Designing a minibinder against a Corynebacterium durum putative acyl carrier protein

The target is a putative acyl carrier protein from Corynebacterium durum.

Target sequence: MGEQHKATEQGPNAAVAQIIAKAAGVEAEDIGPEKRLVEDLGIDSLTAITLAVQLEQSTKVRIEESDAQMFRTVGDIYAFLSSRP

Starting binder sequence: SNLDFIRRVIDKLKIIAAEMGSEEAEEIRKLLEELKRHIESAGYATDEDVDKLLEILDMLQEADKQQ

Modelled complex:
């Protein structure tokens, strides 16, 4: 009977969504896989660095510069993290 | 390792601070150099060191907004 929020994120993605939301200054429910990091969430260069620090700290997944350059949407981050052990 | 990751972040932030050119940004760059030296001397970054890095990042973001 427990109702979840409208957010589509669960498990590891929920923790990642919280980190992204905090870095972008928005609510976690505003984080969906279709959201573009720059255009929709307003993530600039310094915020992107903050996000990388927090994500590596939280997930322990190594994020190379070349990987980060491929991230356009929240879903890209999710796909990257799920493809790593 | 955590040292290698944190060093990379610090080096990138030093470049960004230098490009701002303000006296405030120069003070931030100095803090980054001190933090880097501390971490390199210890051979690892503690949770306190990472927290300090995040504080310096916030200072840099605030300085950037005032442009």
């Amino acid at each position: 009977m427990g109702e979840q929020h409208k957010a589509t994120e669960q498990g590891p993605n929920a923790a990642v969504a919280q980190i992204i939301a905090k870095a972008a200054g928005v609510e976690a429910e505003d984080i969906g896989p279709e959201k573009r990091l720059v255009e929709d969430l307003g993530i600039d260069s310094l915020t992107a660095i903050t996000l990388a620090v927090q994500l590596e700290q939280s997930t322990k997944v190594r994020i190379e510069e070349s990987d980060a350059q491929m991230f356009r949407t929240v879903g890209d981050i999710y796909a990257f993290l799920s493809s790593r052990p | 390792s955590n040292l290698d990751f944190i060093r990379r972040v610090i080096d990138k932030l030093k470049i960004i601070a230098a490009e701002m050119g303000s006296e405030e940004a120069e003070e931030i760059r100095k803090l980054l150099e001190e933090l880097k030296r501390h971490i390199e001397s210890a051979g690892y970054a503690t949770d306190e060191d990472v927290d300090k890095l995040l504080e310096i990042l916030d200072m840099l973001q605030e300085a950037d907004k005032q442009q």

All structures and outcomes here are computed predictions, with nothing measured in a lab.

1. The candidate is L31K/L57I. Binder L31, on helix 2, has no steady contact with the target, while L57, on helix 3, rests against target I49 and T50. This form is predicted to perform on a par with the starting design, which stays the parent sequence. K31 remains out of contact, and I57 only grazes target L46, I49 and T50. Another hydrophobic side chain of the same size seems tolerable at 57, with no evident advantage.

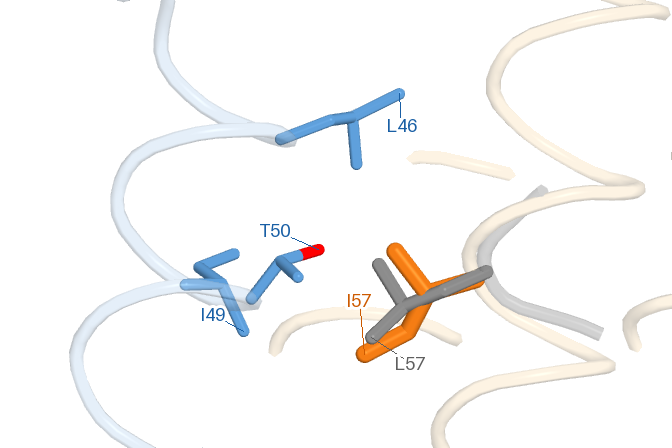
L57I beside target L46, I49 and T50, with the old side chain in gray, the new one in orange and target residues in blue. In every panel, a dashed line is a polar contact in that particular model; the text goes by what most predictions agree on, which may be fewer bonds.

2. R8H/L60F changes a helix 1 arginine that brushes target E65 and a helix 3 leucine that sits against target L46. The predicted interface is far worse than that of the parent sequence. The binder has no reliable placement, so there are no new contacts to interpret. Losing a positive charge near an acidic residue could hurt, as could crowding target L46 with a ring, but the two can't be separated.

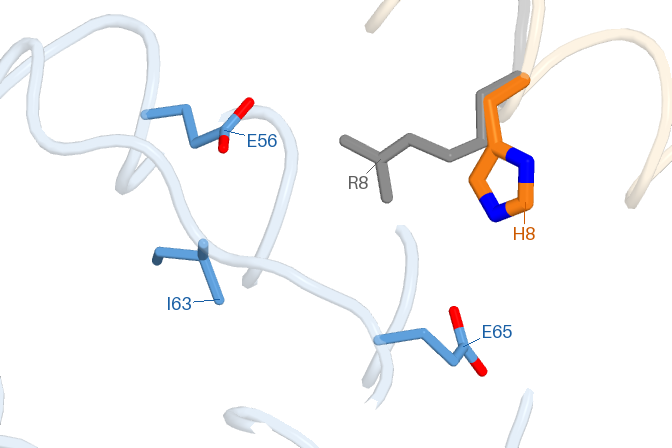
R8H, with the candidate laid onto the earlier design's pose, near target E56, I63 and E65.

3. L54R/L57A replaces two helix 3 leucines: L54 lies against target V53 and Q54, and L57 against target I49 and T50. Predicted binding is far looser than for the parent sequence, and the binder's position is uncertain. Putting a charge beside target V53 while trimming the next leucine to a methyl probably spoils the hydrophobic face of this helix.

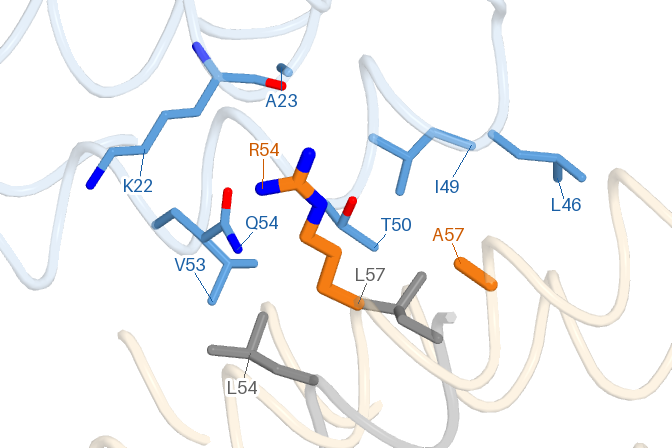
L54R/L57A with nearby target residues, including I49, T50, V53 and Q54.

4. F5M/Q61H involves both contacting helices. Binder F5, on helix 1, touches target A52, V53 and E56, and Q61, on helix 3, touches target L46 and hydrogen bonds to T47. Against the target, this form is predicted to perform far better, and it becomes the parent sequence. M5 keeps target V53 and E56, while H61 keeps target L46 and hydrogen bonds to D44. Elsewhere, binder D4 gains a salt bridge to target R62 and binder L57 reaches target L46, although binder R8 now sits near the like charge of R62. Flexible methionine may let helix 1 settle more comfortably, or the new hydrogen bond may matter more; neither change is tested alone.

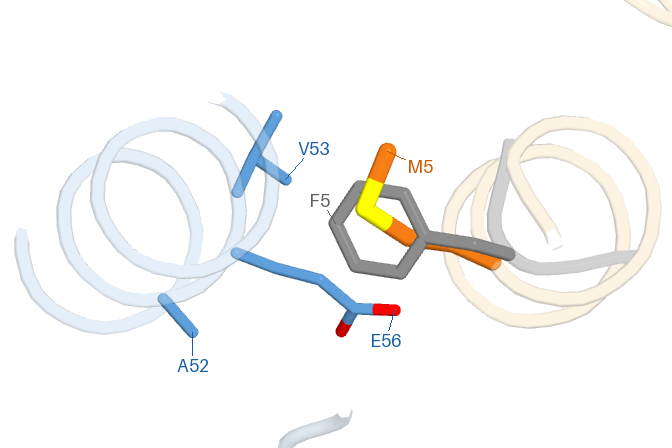
F5M beside target A52, V53 and E56.

5. V9W/L32M changes a helix 1 valine that touches target V53 and a helix 2 leucine with no lasting target contact. The modelled interface is better than that of the parent sequence, so both changes carry forward. W9 spreads across target I49, A52, V53, E64 and E65, while M32 stays off the interface. The broad indole ring is the likelier contributor, covering surface that valine can't reach. That apparently outweighs the packing lost between binder K12 and target I49, and between binder L57 and target L46.

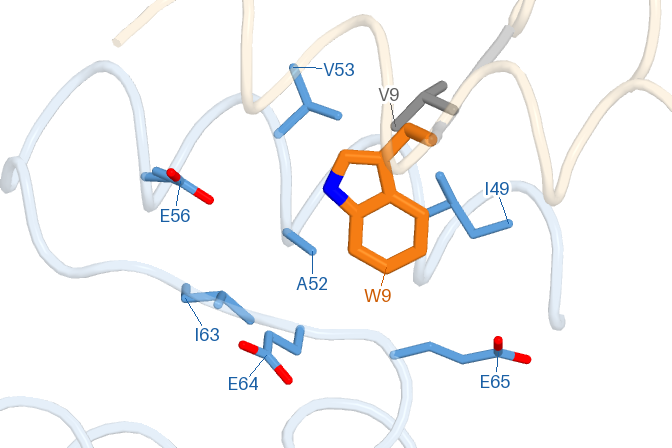
V9W among target I49, A52, V53, E56, I63, E64 and E65.

6. In E23P/L53F/D64K, binder E23, on helix 2, has no regular target partner. On helix 3, L53 touches target V53 and D64 touches target L46. This candidate is expected to bind more tightly and takes over as the parent sequence. P23 makes no steady contact, F53 stays on target V53, and K64 forms a salt bridge with target D44. Binder R8 also gains a salt bridge to target E64 and binder M5 reaches target Q57, while binder L54 and L57 give up some packing. Swapping a negative charge for a positive one beside an aspartate is a plausible explanation, though the other changes may share the credit.

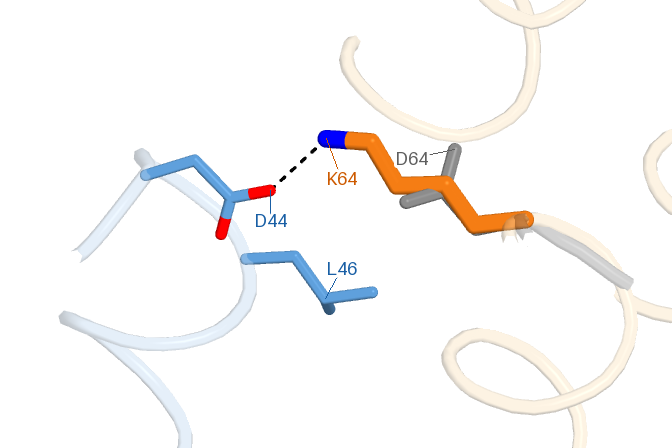
D64K near target D44 and L46, with the old binder laid onto the new pose.

7. I16V/K64H changes the helix 1 isoleucine lying against target S45 and L46, along with the lysine paired with target D44. This form is predicted to perform far worse than the parent sequence. V16 hardly reaches target L46, and H64 touches that leucine but makes no salt bridge. Binder R8 also loses target E64. The shorter side chain at 16 and the mostly neutral one at 64 probably both weaken the hold on this end of the site.

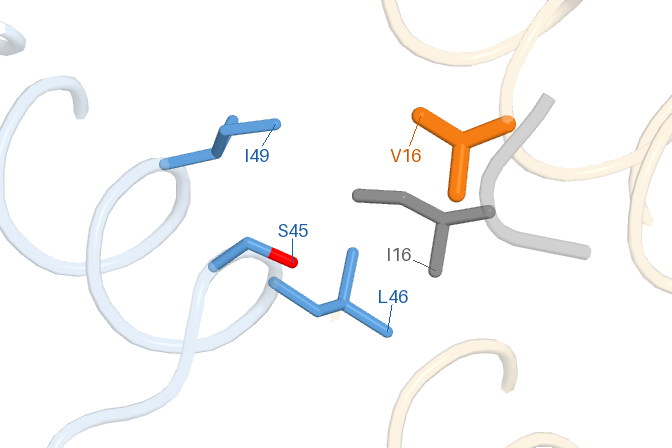
I16V beside target S45, L46 and I49.

8. D4E/I16V/L57H alters binder D4, on helix 1, which pairs with target R62; I16, which covers target S45 and L46; and L57, which now rests on target V53. The computed interface is far worse than that of the parent sequence. No dependable bound arrangement emerges, so contacts can't explain it. I16V has now appeared in two losing candidates, and a polar histidine may fit poorly beside target V53, but neither is isolated.

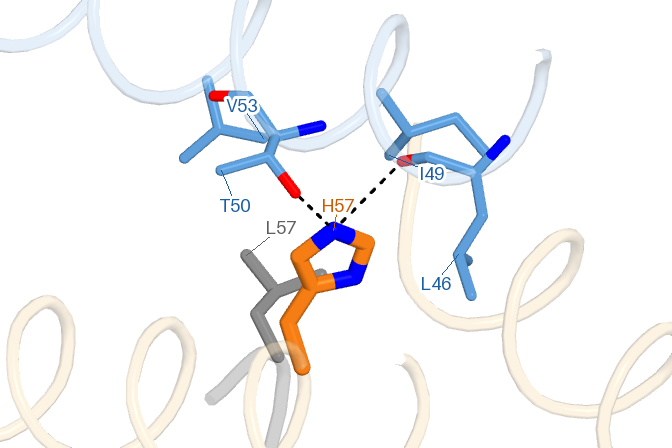
L57H beside target L46, I49, T50 and V53.

9. I16Y/L60M changes two binder residues that meet at target L46, with I16 also touching target S45. Predicted binding is looser than for the parent sequence. Both new side chains still contact target L46, but Y16 misses target S45, and binder L57 slips off target V53. A bulky ring or a longer, flexible chain may shift how the helices sit, so simply touching that leucine doesn't seem to be enough.

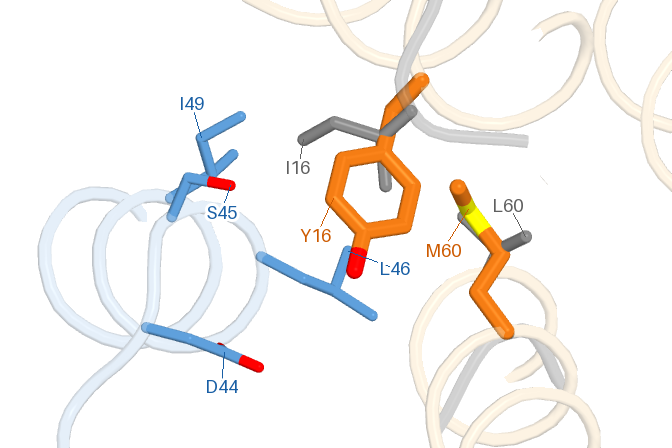
I16Y/L60M around target D44, S45, L46 and I49.

10. D4Q/L13T/L60I replaces the aspartate paired with target R62, a helix 1 leucine on target I49 and the helix 3 leucine on target L46. Against the target, the modelled form does far worse than the parent sequence. Neutral Q4 loses the salt bridge, T13 only skims target L46 and I49, and I60 keeps its contact. Binder M5 also leaves target V53 and Q57, though binder F53 and L54 gain some packing. The likely trouble is that helix 1 loses a charge pair and hydrophobic contact together.

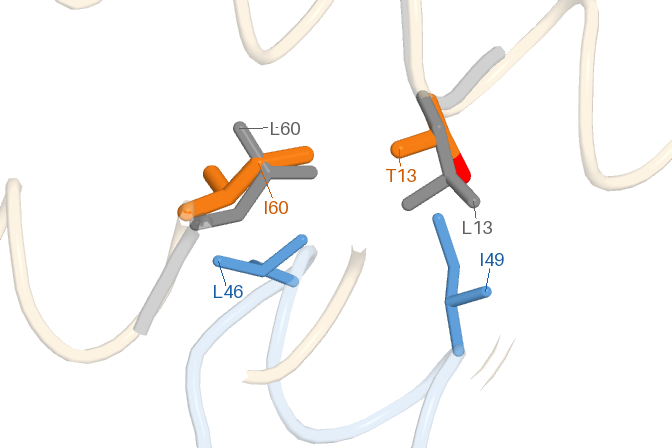
L13T/L60I beside target L46 and I49.

11. I16L/L57A swaps the isoleucine on target S45 and L46 for its isomer and shortens the leucine on target V53. The predicted interface is worse than that of the parent sequence. L16 keeps both contacts, whereas A57 just brushes target T50. Binder R8 loses its salt bridge to target E64, and binder H61 loses its packing on target T47 and the hydrogen bond it has been making to T50. Other helix 3 residues pick up contacts, perhaps settling into the space alanine leaves. That makes L57A the likelier cause, without clearing I16L.

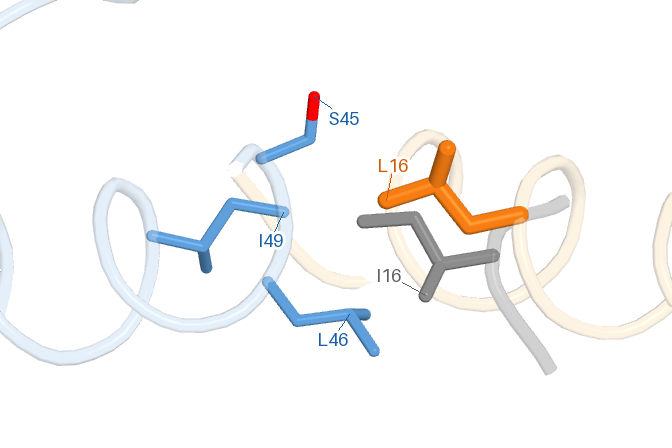
I16L beside target S45, L46 and I49.

12. L13V/L57Y shrinks the binder leucine on target I49 and enlarges the one on target V53. This candidate is expected to bind far more loosely than the parent sequence. V13 has no steady contact, while Y57 lies against target L46 and I49 and hydrogen bonds to the L46 backbone. Binder R8 loses contacts with target I63 and E64, and binder I16 loses target S45. The tyrosine's new contacts apparently can't make up for a poorly seated helix 1.

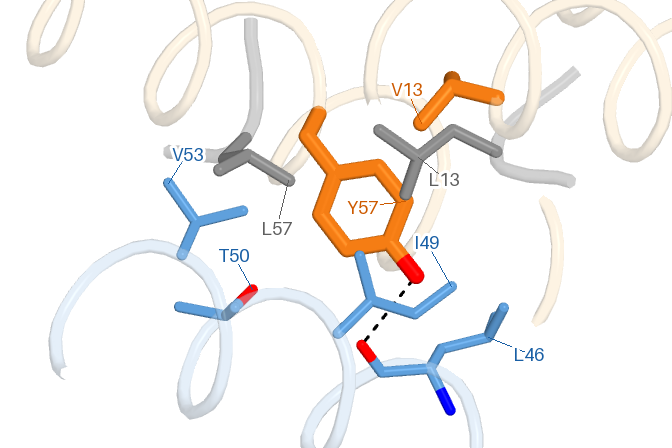
L13V/L57Y among target L46, I49, T50 and V53.

13. I16S/K64P changes the binder residue covering target S45 and L46 and the one bridging to target D44. This form is predicted to perform far worse than the parent sequence. S16 scarcely meets target L46, and P64 has no stable contact. Binder H61 loses target T47 and T50, and binder L54 replaces L57 on target V53. Serine is probably too small and polar to cover a leucine, while proline removes the charge and may distort the end of helix 3.

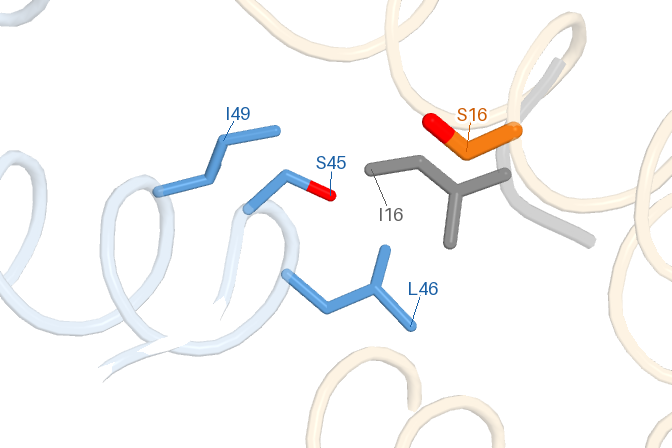
I16S beside target S45, L46 and I49.

14. In R8W/L57E, the outgoing arginine makes salt bridges to target E56 and E64, lies along target R62, I63 and E64, and hydrogen bonds to the I63 backbone. Binder L57 touches target V53. The modelled interface is far worse than that of the parent sequence, and the binder can't be placed with confidence. Tryptophan can't reproduce those salt bridges, and glutamate brings a charge to a hydrophobic patch, so either change might be enough.

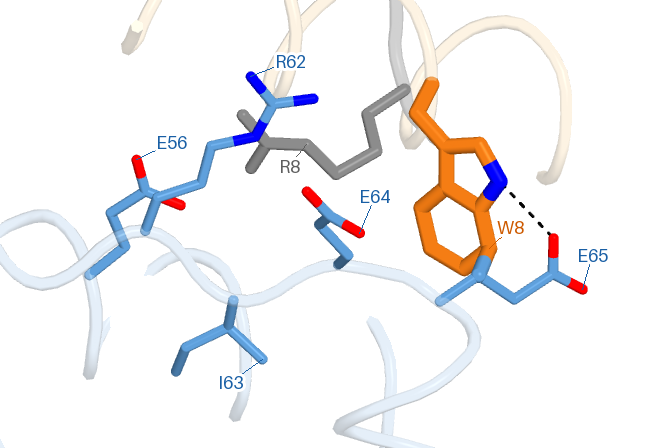
R8W near target E56, R62, I63, E64 and E65.

15. L54V/L57V shortens two helix 3 leucines beside target V53, which L54 touches lightly and L57 more fully. Predicted binding is far looser than for the parent sequence. V54 grazes target T50, V53 and Q54, and V57 moves to target L46. Some contacts appear elsewhere, but binder R8 loses its salt bridge to target E64, I16 loses target S45 and H61 loses target T47. Valine's shorter reach and weaker preference for helices could both disturb the fit.

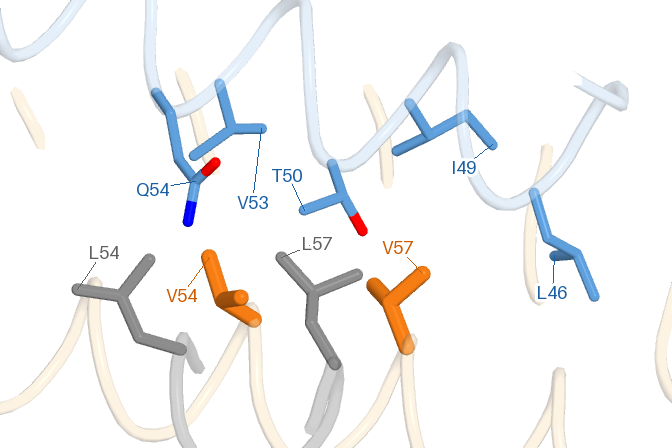
L54V/L57V beside target L46, I49, T50, V53 and Q54.

16. L31K/Y44E/D51N changes binder positions on helix 2, a loop and helix 3, respectively, none in steady contact with the target. This form is predicted to perform about as well as the parent sequence, which is kept. The new residues also stay off the interface, which probably explains the tie, although binder I16 loses its packing against target L46.

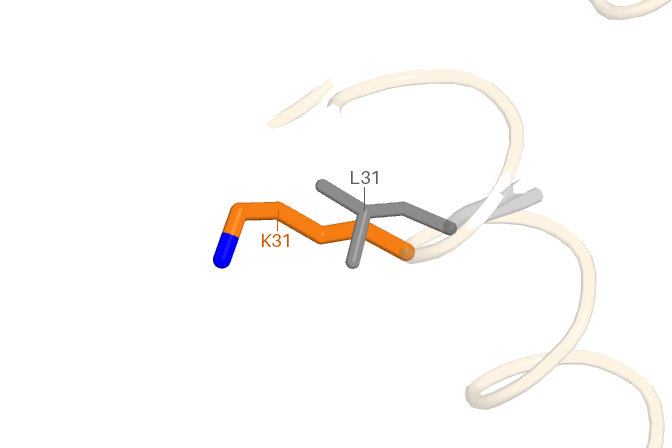
L31K, with no target residue close enough to be drawn.

The best design overall is candidate 6, which carries F5M/V9W/E23P/L32M/L53F/Q61H/D64K. Its interface is confidently modelled and predicted to be far better than that of the starting design.

Final binder sequence: SNLDMIRRWIDKLKIIAAEMGSPEAEEIRKLMEELKRHIESAGYATDEDVDKFLEILDMLHEAKKQQ

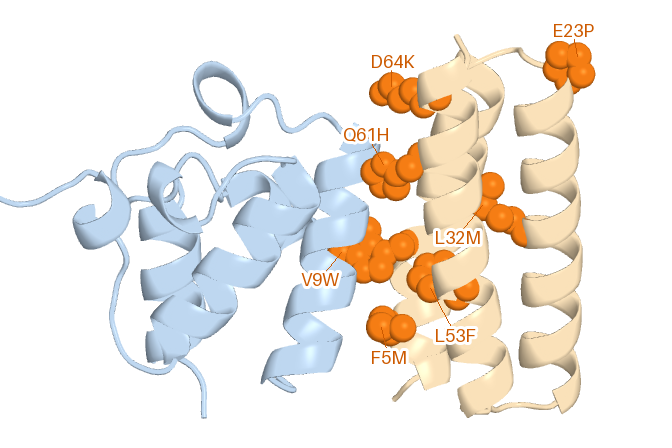
The whole final complex, with the target in pale blue, the binder in pale orange and side chains that differ from the start as orange spheres.

The predictions favor a binder whose helices 1 and 3 cover the hydrophobic strip of target L46, I49, A52 and V53. On helix 1, that means flexible M5 by target V53 and Q57, a broad aromatic W9 across the strip, L13 on target I49, and I16 on target S45 and L46. On helix 3, hydrophobic F53 and L57 meet target V53, L60 covers target L46, and H61 combines packing with a hydrogen bond to target T50. Around the strip, they favor complementary charges: binder D4 with target R62, binder R8 with target E56 and E64, binder K12 with target E65, and binder K64 with target D44.

They disfavor candidates that shrink binder positions 13, 16 or 57, put polar or charged groups on the hydrophobic face, add rings at 16, 57 or 60, or remove those salt bridges. Changes confined to positions off the interface make little predicted difference. Since every candidate combines several changes, the preference at any single position remains an inference.